# Designing a minibinder for a rice GRF-type domain protein

How can a small protein cover a surface where greasy and charged side chains lie side by side? Nonpolar groups gain from being buried, while charged groups pay for leaving water unless they find a partner. The target, a GRF-type domain-containing protein from Oryza, poses this problem along a helix and its neighbouring strands and loops.

Target sequence: MASSQSDGSSSYSQHSSRSSIPYRVGPFDYQPAVMCDCRVKAARWISWSPDNPSRRYFKCRNAREGGCGFYAWYDGPTTTFIREVLNDLRDAVWSARREKEGLVLAIQEERM

The starting binder is a helical protein of 85 residues: MNKKLRKARRRALHILRKYKGTPVSDELISALENGLEMLEDIVENGSPEKVEDDAAEVLNKVLRFLYQYYGVSEEAEEAEEEAEQ

Here is the predicted structure of the unmutated complex.
Amino acid sequence: MASSQSDGSSSYSQHSSRSSIPYRVGPFDYQPAVMCDCRVKAARWISWSPDNPSRRYFKCRNAREGGCGFYAWYDGPTTTFIREVLNDLRDAVWSARREKEGLVLAIQEERM
Amino acid sequence: MNKKLRKARRRALHILRKYKGTPVSDELISALENGLEMLEDIVENGSPEKVEDDAAEVLNKVLRFLYQYYGVSEEAEEAEEEAEQ
């Protein structure tokens, strides 16, 4: 249960203001539903592999817990050229996030 | 293939590398995320023959943001790039 409410710092405000478009639809927020072999709504994920960047696919929601092997692509194949650009932007996003956290990582580097 | 897309990609990566290590704000992250989201939309909803031109436009939009974010003259960076050849 939540303890007493702390005064909202800027970070709480940032969360509720949505300064950017949400990164992704939740894996179950898509329509229409696609059912896996377990007869439950399959999760829809986004691949970021080099061969299939930004390519959405369905997988059994319980795959890590002994579900079924359901797996199907939602999007068609990405062209080679645009694949490189998508990978570059993805890498830039992750690099920027890591650089923003860089002070924490620098302190933790003592343990490496 | 698409010369405009190659130039935009090279220039954007150059700026990001040149200013690596400067403090990163949420504005930078949001701009990169918006660019990525626009590319995802192009792949999802665009036609194959237009996708490269549309991608170049997205990268040029990101590049223009990077110039303003880092306080860099677009003309000066282009002149530096040409002089290096």

All structures here are computed, and every effect comes from a model's rating of the predicted interface rather than from measurement. Each design is made from the running best and compared with it. Mutations always refer to the binder.

## 1. V24R/D26E

The binder's Val24 rests against the target's Ala96, Glu99 and Lys100, and its Asp26 forms a salt bridge with Lys100. What happens when V24R/D26E puts longer, charged side chains at both positions?

The design underperforms in silico, and the model cannot place it reliably. Arginine may be too bulky here or be repelled by Lys100, but there are no dependable contacts to test that idea.

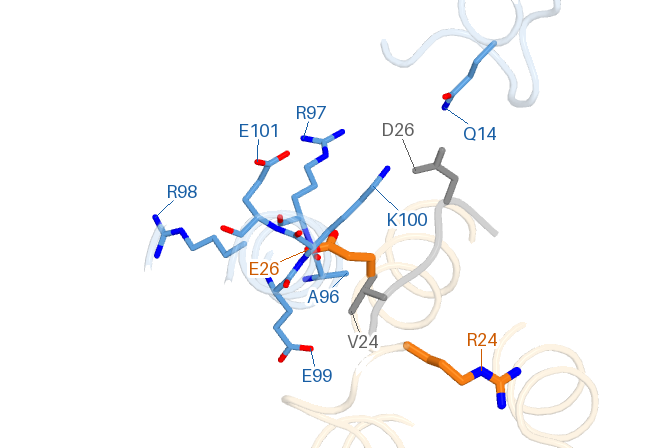
V24R/D26E, overlaid on the earlier pose near target Ala96, Glu99 and Lys100, with old side chains gray, new ones orange and target residues blue, as in all the close-ups. Dashes in these pictures mark polar contacts in a single prediction; only those that persist from model to model count as bonds in the text.

## 2. E44Q/V51I

Binder Glu44 makes a salt bridge with target Arg56, while binder Val51 grazes target Ile82. How does E44Q/V51I fare, removing a charge and enlarging a nonpolar side chain?

The modelled interface improves greatly, and this becomes the running best. Gln44 hydrogen-bonds to target Ser54, including its backbone, and stays against Arg56, adding a hydrogen bond that involves backbone. Ile51 settles against Ile82. Binder Leu36 and Val43 also reach target Val93 and Leu86. An amide can donate hydrogen bonds where a carboxylate cannot, which may help, although the closer packing could matter as much.

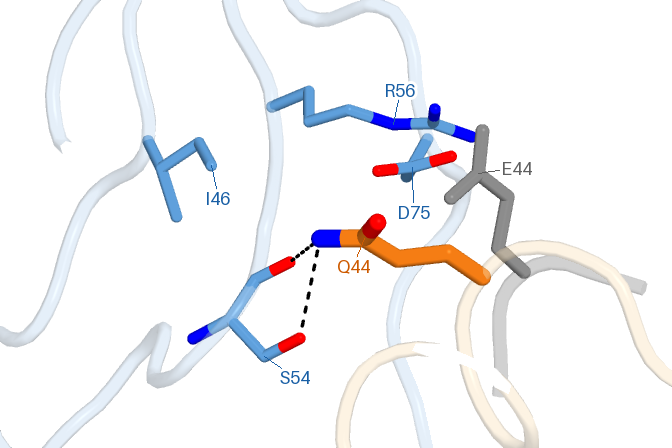
E44Q with target Ile46, Ser54, Arg56 and Asp75.

## 3. R9F/Q44A

Binder Arg9 lies over target Phe81 and Val85 and pairs with Glu84 and Asp88, while binder Gln44 engages Ser54 and Arg56. Can the nonpolar replacements in R9F/Q44A do these jobs?

This is a much poorer predicted binder. Phe9 still covers Phe81 and Val85 but forms no salt bridges, and Ala44 touches only target Tyr23. Losing polar anchors in two places probably outweighs what the ring offers.

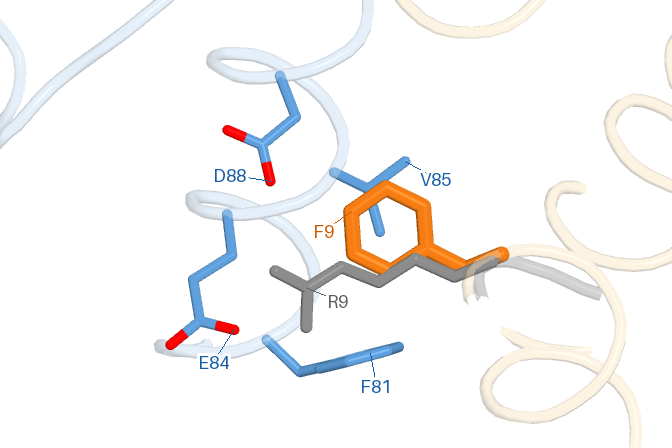
R9F, with the old binder overlaid on the new pose, beside target Phe81, Glu84, Val85 and Asp88.

## 4. L36A/L39K

Binder Leu36 sits among target Trp48, Leu89, Arg90 and Val93, and binder Leu39 meets Val85 and Leu86. What follows when L36A/L39K shortens one and charges the other?

The pair is computed to be strongly unfavorable, leaving no trustworthy binding arrangement. Alanine would be expected to leave a gap, and lysine to bring a charge into greasy surroundings. Either could be enough.

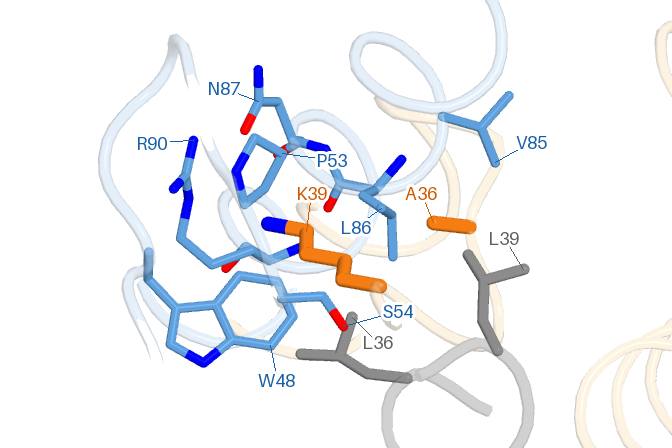
L36A/L39K, overlaid on the earlier pose near target Trp48, Val85, Leu86 and Arg90.

## 5. L5Y/E33Y

Binder Leu5 touches target Phe81 and Val85, and binder Glu33 lies against Val93 while pairing with Arg97. Is there room for the aromatic rings of L5Y/E33Y?

The modelled interface deteriorates. Tyr5 keeps only Phe81, and Tyr33 meets target Ile21 instead of its former partners. The rings seem to be an inadequate exchange for the lost packing and salt bridge.

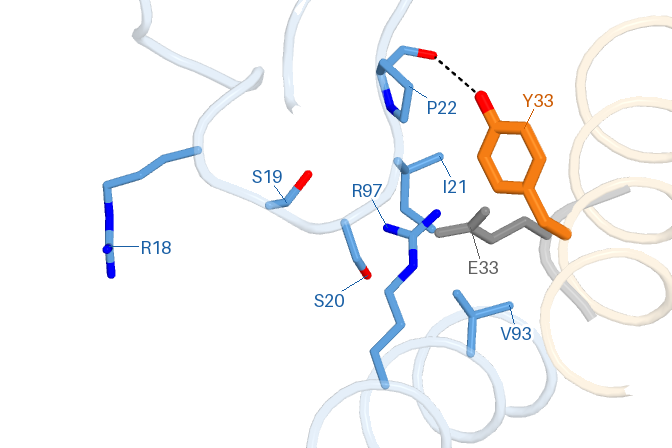
E33Y with target Ile21, Val93 and Arg97.

## 6. L32F/Q44E

Binder Leu32 contacts target Ala92, and Gln44 hydrogen-bonds to target Ser54 beside Arg56. What comes of L32F/Q44E, which adds a ring and restores the original glutamate?

The design is predicted to bind far worse. Phe32 spreads across Ala92, Val93 and Ala96, and Glu44 regains the Arg56 salt bridge. However, the Ser54 hydrogen bonds vanish, as do the contacts of binder Leu36 with Val93 and binder Val43 with Leu86. The ring may prop the helices apart, the amide may be missed, or both.

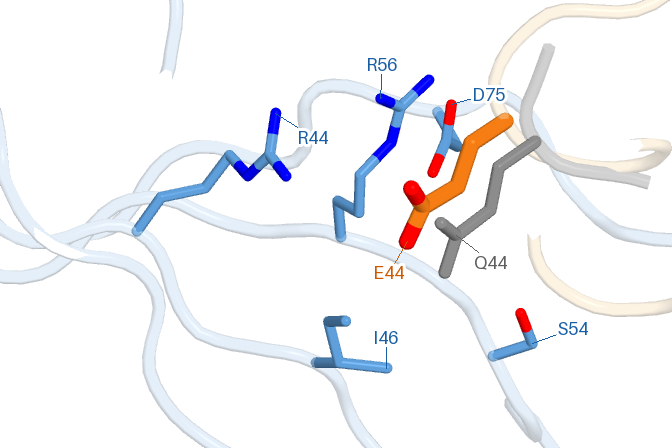
Q44E with target Ile46, Ser54 and Arg56.

## 7. L36D/E37T

Next to binder Leu36, with its partners Trp48, Leu89, Arg90 and Val93, binder Glu37 hydrogen-bonds to target Ser20. Could L36D/E37T make use of the nearby arginine?

It underperforms badly in silico, and the model finds no convincing placement. Burying aspartate among mostly nonpolar neighbours is the likelier cost, though threonine's effect cannot be separated.

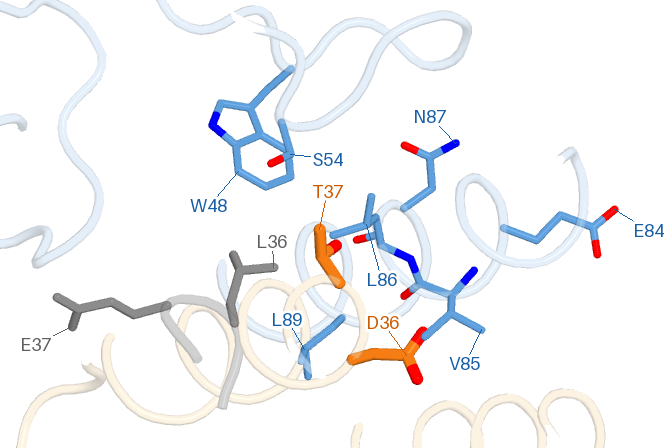
L36D/E37T, overlaid on the earlier pose near target Trp48, Leu86 and Leu89.

## 8. R9K/L32F

Binder Arg9 spans target Phe81, Glu84, Val85 and Asp88, and binder Leu32 touches Ala92. How does R9K/L32F do, keeping one residue positive and the other nonpolar?

The modelled interface deteriorates sharply. Lys9 retains only the Asp88 salt bridge, suggesting that charge alone does not replace arginine's reach and flat end group. Phe32 again contacts more of the target helix while binder Leu36 and Val43 lose contacts. That repetition casts suspicion on the ring without isolating it.

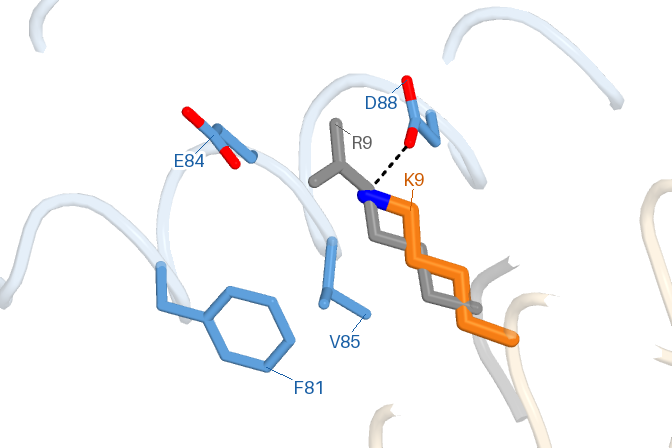
R9K with target Phe81, Glu84, Val85 and Asp88.

## 9. D26L/E81A

Binder Asp26 pairs with target Lys100, whereas binder Glu81 has no lasting contact with the target. What does removing both acids through D26L/E81A do?

The result is a better predicted binder and takes over as the running best. Leu26 lies against Lys100, presumably along its hydrocarbon stem, and Ala81 remains out of contact. An exposed salt bridge may be worth little in water, although the lower overall negative charge could also contribute.

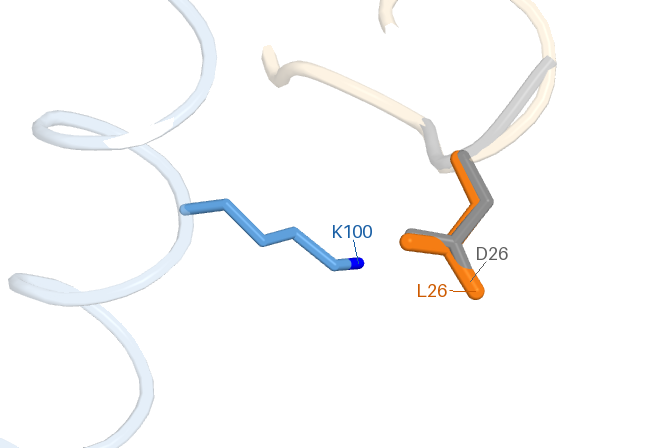
D26L, with the old binder overlaid on the new pose, beside target Lys100.

## 10. L5Y/V24N

Binder Leu5 covers target Phe81 and Val85, and binder Val24 meets Ala96 and Glu99. L5Y/V24N gives both positions side chains able to hydrogen-bond, so how does the interface respond?

The change is computed to be highly unfavorable. Tyr5 keeps leucine's partners and bonds to the Phe81 backbone, while Asn24 bonds to the Ala96 backbone but loses valine's packing. The contacts do not fully explain so large a drop, though the new bonds may merely replace bonds to water.

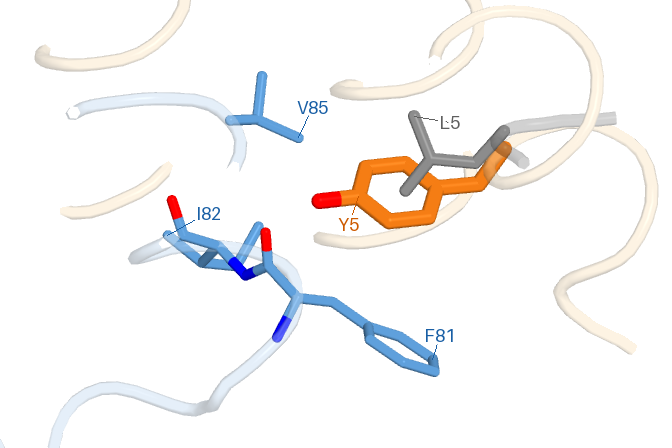
L5Y with target Phe81, Ile82 and Val85.

## 11. N34G/L39E

Binder Asn34 has no consistent target partner, and binder Leu39 now sits against target Leu86 and Leu89. What is the effect of N34G/L39E?

Predicted binding is much worse, and the binder's position becomes uncertain. Glutamate probably suits this greasy patch no better than lysine, and glycine may also weaken the binder's helix.

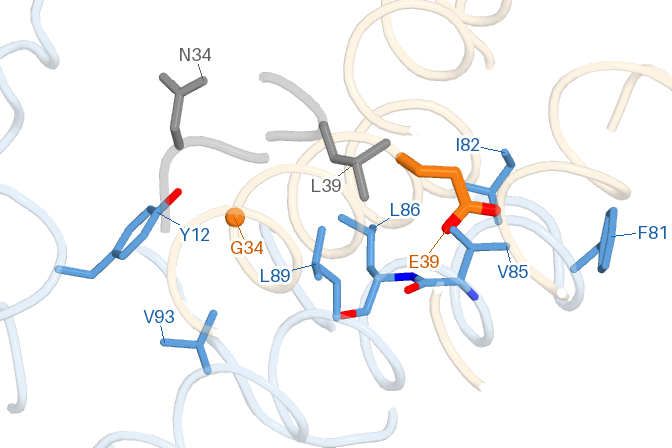
N34G/L39E, overlaid on the earlier pose near target Val85, Leu86 and Leu89.

## 12. E33S/L36A

Binder Glu33 contacts target Val93 and pairs with Arg97, one helical turn from binder Leu36 and its cluster around target Trp48. How do the smaller side chains of E33S/L36A compare?

They fall far short in silico. Ser33 only brushes Val93 and Arg97, and Ala36 keeps just Leu89. Both appear too short to bridge the space between the proteins.

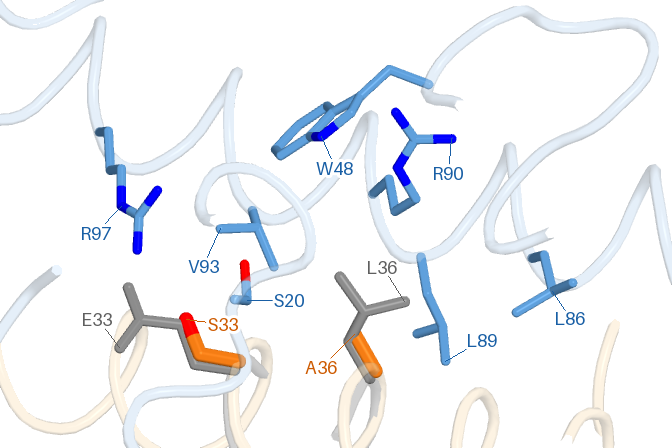
E33S/L36A with target Trp48, Leu89, Val93 and Arg97.

## 13. L36N/Q44S

Binder Leu36 fills the space by target Trp48 and Leu89, and binder Gln44 bonds to Ser54 and Arg56. Do the neutral, polar replacements in L36N/Q44S suit these places?

The design is a far poorer predicted binder, without a reliable docked structure. Asparagine approaches leucine in size, so position 36 may need nonpolar character as well as bulk. Serine may also lack glutamine's reach.

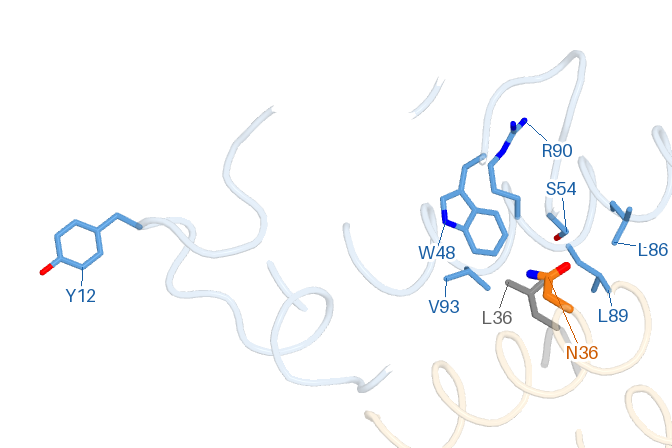
L36N with target Trp48, Leu89, Arg90 and Val93.

## 14. E40I/I51E

Binder Glu40 touches target Trp48 and pairs with Arg24, while binder Ile51 meets Ile82. What if E40I/I51E exchanges their chemistries?

The swap is computed to be unfavorable. Ile40 keeps Trp48 without the salt bridge, and Glu51 remains against Ile82. Binder Leu36, Val43 and Gln44 each lose some contact. A charge beside Ile82 is a plausible cause, but a poor fit for Ile40 is also possible.

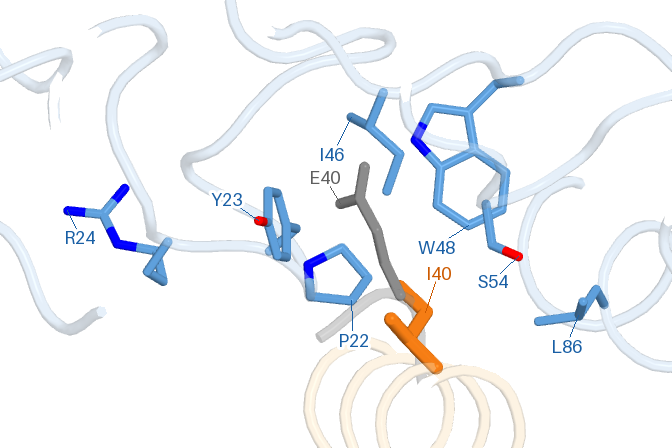
E40I with target Arg24, Trp48 and Ser54.

## 15. L39K/E40R

Binder Leu39 rests on target Leu86 and Leu89, and binder Glu40 neighbours Trp48 and pairs with Arg24. How are the positive charges of L39K/E40R received?

The design is predicted to bind much worse, and no placement is dependable. Lysine again faces a nonpolar patch, and Arg40 might repel target Arg24.

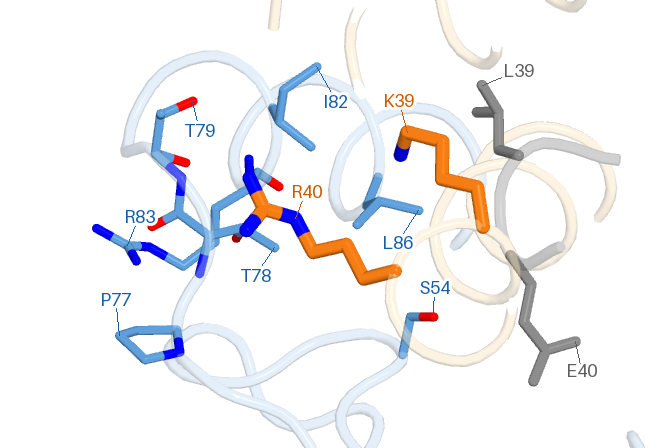
L39K/E40R, overlaid on the earlier pose near target Ser54, Ile82, Arg83 and Leu86.

## 16. N34R/L39I

Binder Asn34 makes no regular target contact, and Leu39 meets target Leu86 and Leu89. Does N34R/L39I, which swaps leucine for its isomer, make a difference?

It does, and the modelled interface deteriorates. Arg34 finds no steady partner and Ile39 keeps leucine's neighbours, but binder Leu36 loses Trp48 and Val93, and binder Val43 loses Leu86. Isoleucine's branching near the backbone may disturb the fit, though arginine is not ruled out.

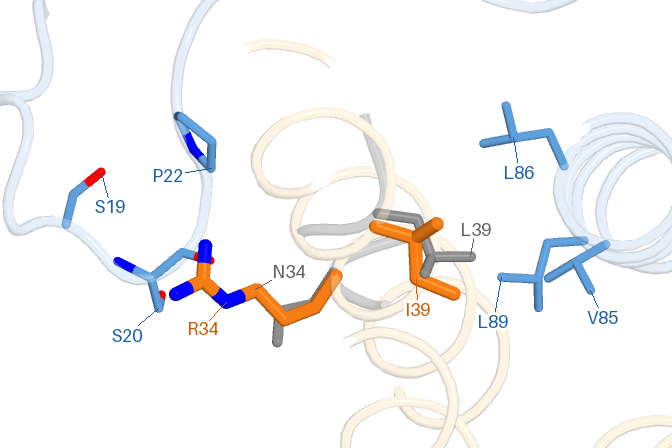
N34R/L39I with target Ser20, Val85, Leu86 and Leu89.

## 17. E40T/I42V

Binder Glu40 contacts target Trp48 and Arg24, while binder Ile42 has no steady target partner. What happens when E40T/I42V trims both?

This design outperforms the running best in silico and replaces it. Thr40 nestles against target Pro22 and Ser54, and Val42 stays out of contact. Binder Leu39 gains Val85 and binder Val43 gains Ile82, although Gln44 keeps only its backbone link among its bonds to Ser54. A small, polar residue at 40 may let the helix settle closer, but Val42 could contribute indirectly.

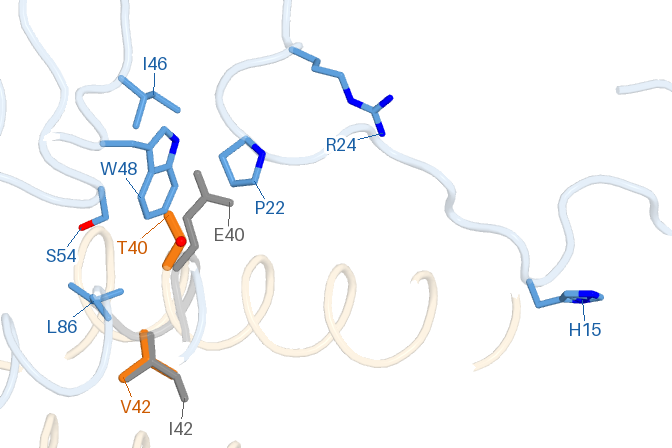
E40T/I42V with target Pro22, Arg24, Trp48 and Ser54.

## What this target wants from a binder

The best design overall carries D26L/E40T/I42V/E44Q/V51I/E81A. It is predicted to bind far better than the start, with a confidently modelled interface.

Final sequence: MNKKLRKARRRALHILRKYKGTPVSLELISALENGLEMLTDVVQNGSPEKIEDDAAEVLNKVLRFLYQYYGVSEEAEEAEAEAEQ

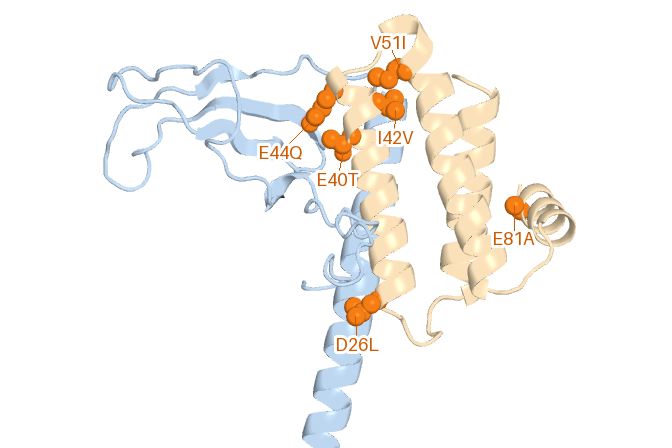
The final complex, with the target pale blue, the binder pale orange and side chains that differ from the start as orange spheres.

Because mutations come in pairs, preferences at single positions remain inferences. The predictions favor a nonpolar centre, with binder Leu36 against target Trp48, Leu89 and Val93, and binder Leu39 against Val85, Leu86 and Leu89. Every design that alters either leucine underperforms. Binder Leu5, Val24, Leu32, Val43 and Ile51 supply further aliphatic surface along the target helix.

Around that centre, the predictions favor binder Arg9 for target Glu84 and Asp88, binder Glu33 for Arg97, and the amide of binder Gln44 for the Ser54 backbone. Salt bridges are not all worth keeping: the improved designs give up those at binder positions 26, 40 and 44 for leucine, threonine and glutamine.

The modelled results argue against charged, polar or small residues at 36, charges at 39, and aromatic rings at 5, 9, 32 and 33. They favor side chains that preserve the close fit of the central helix over those that simply add contacts of their own.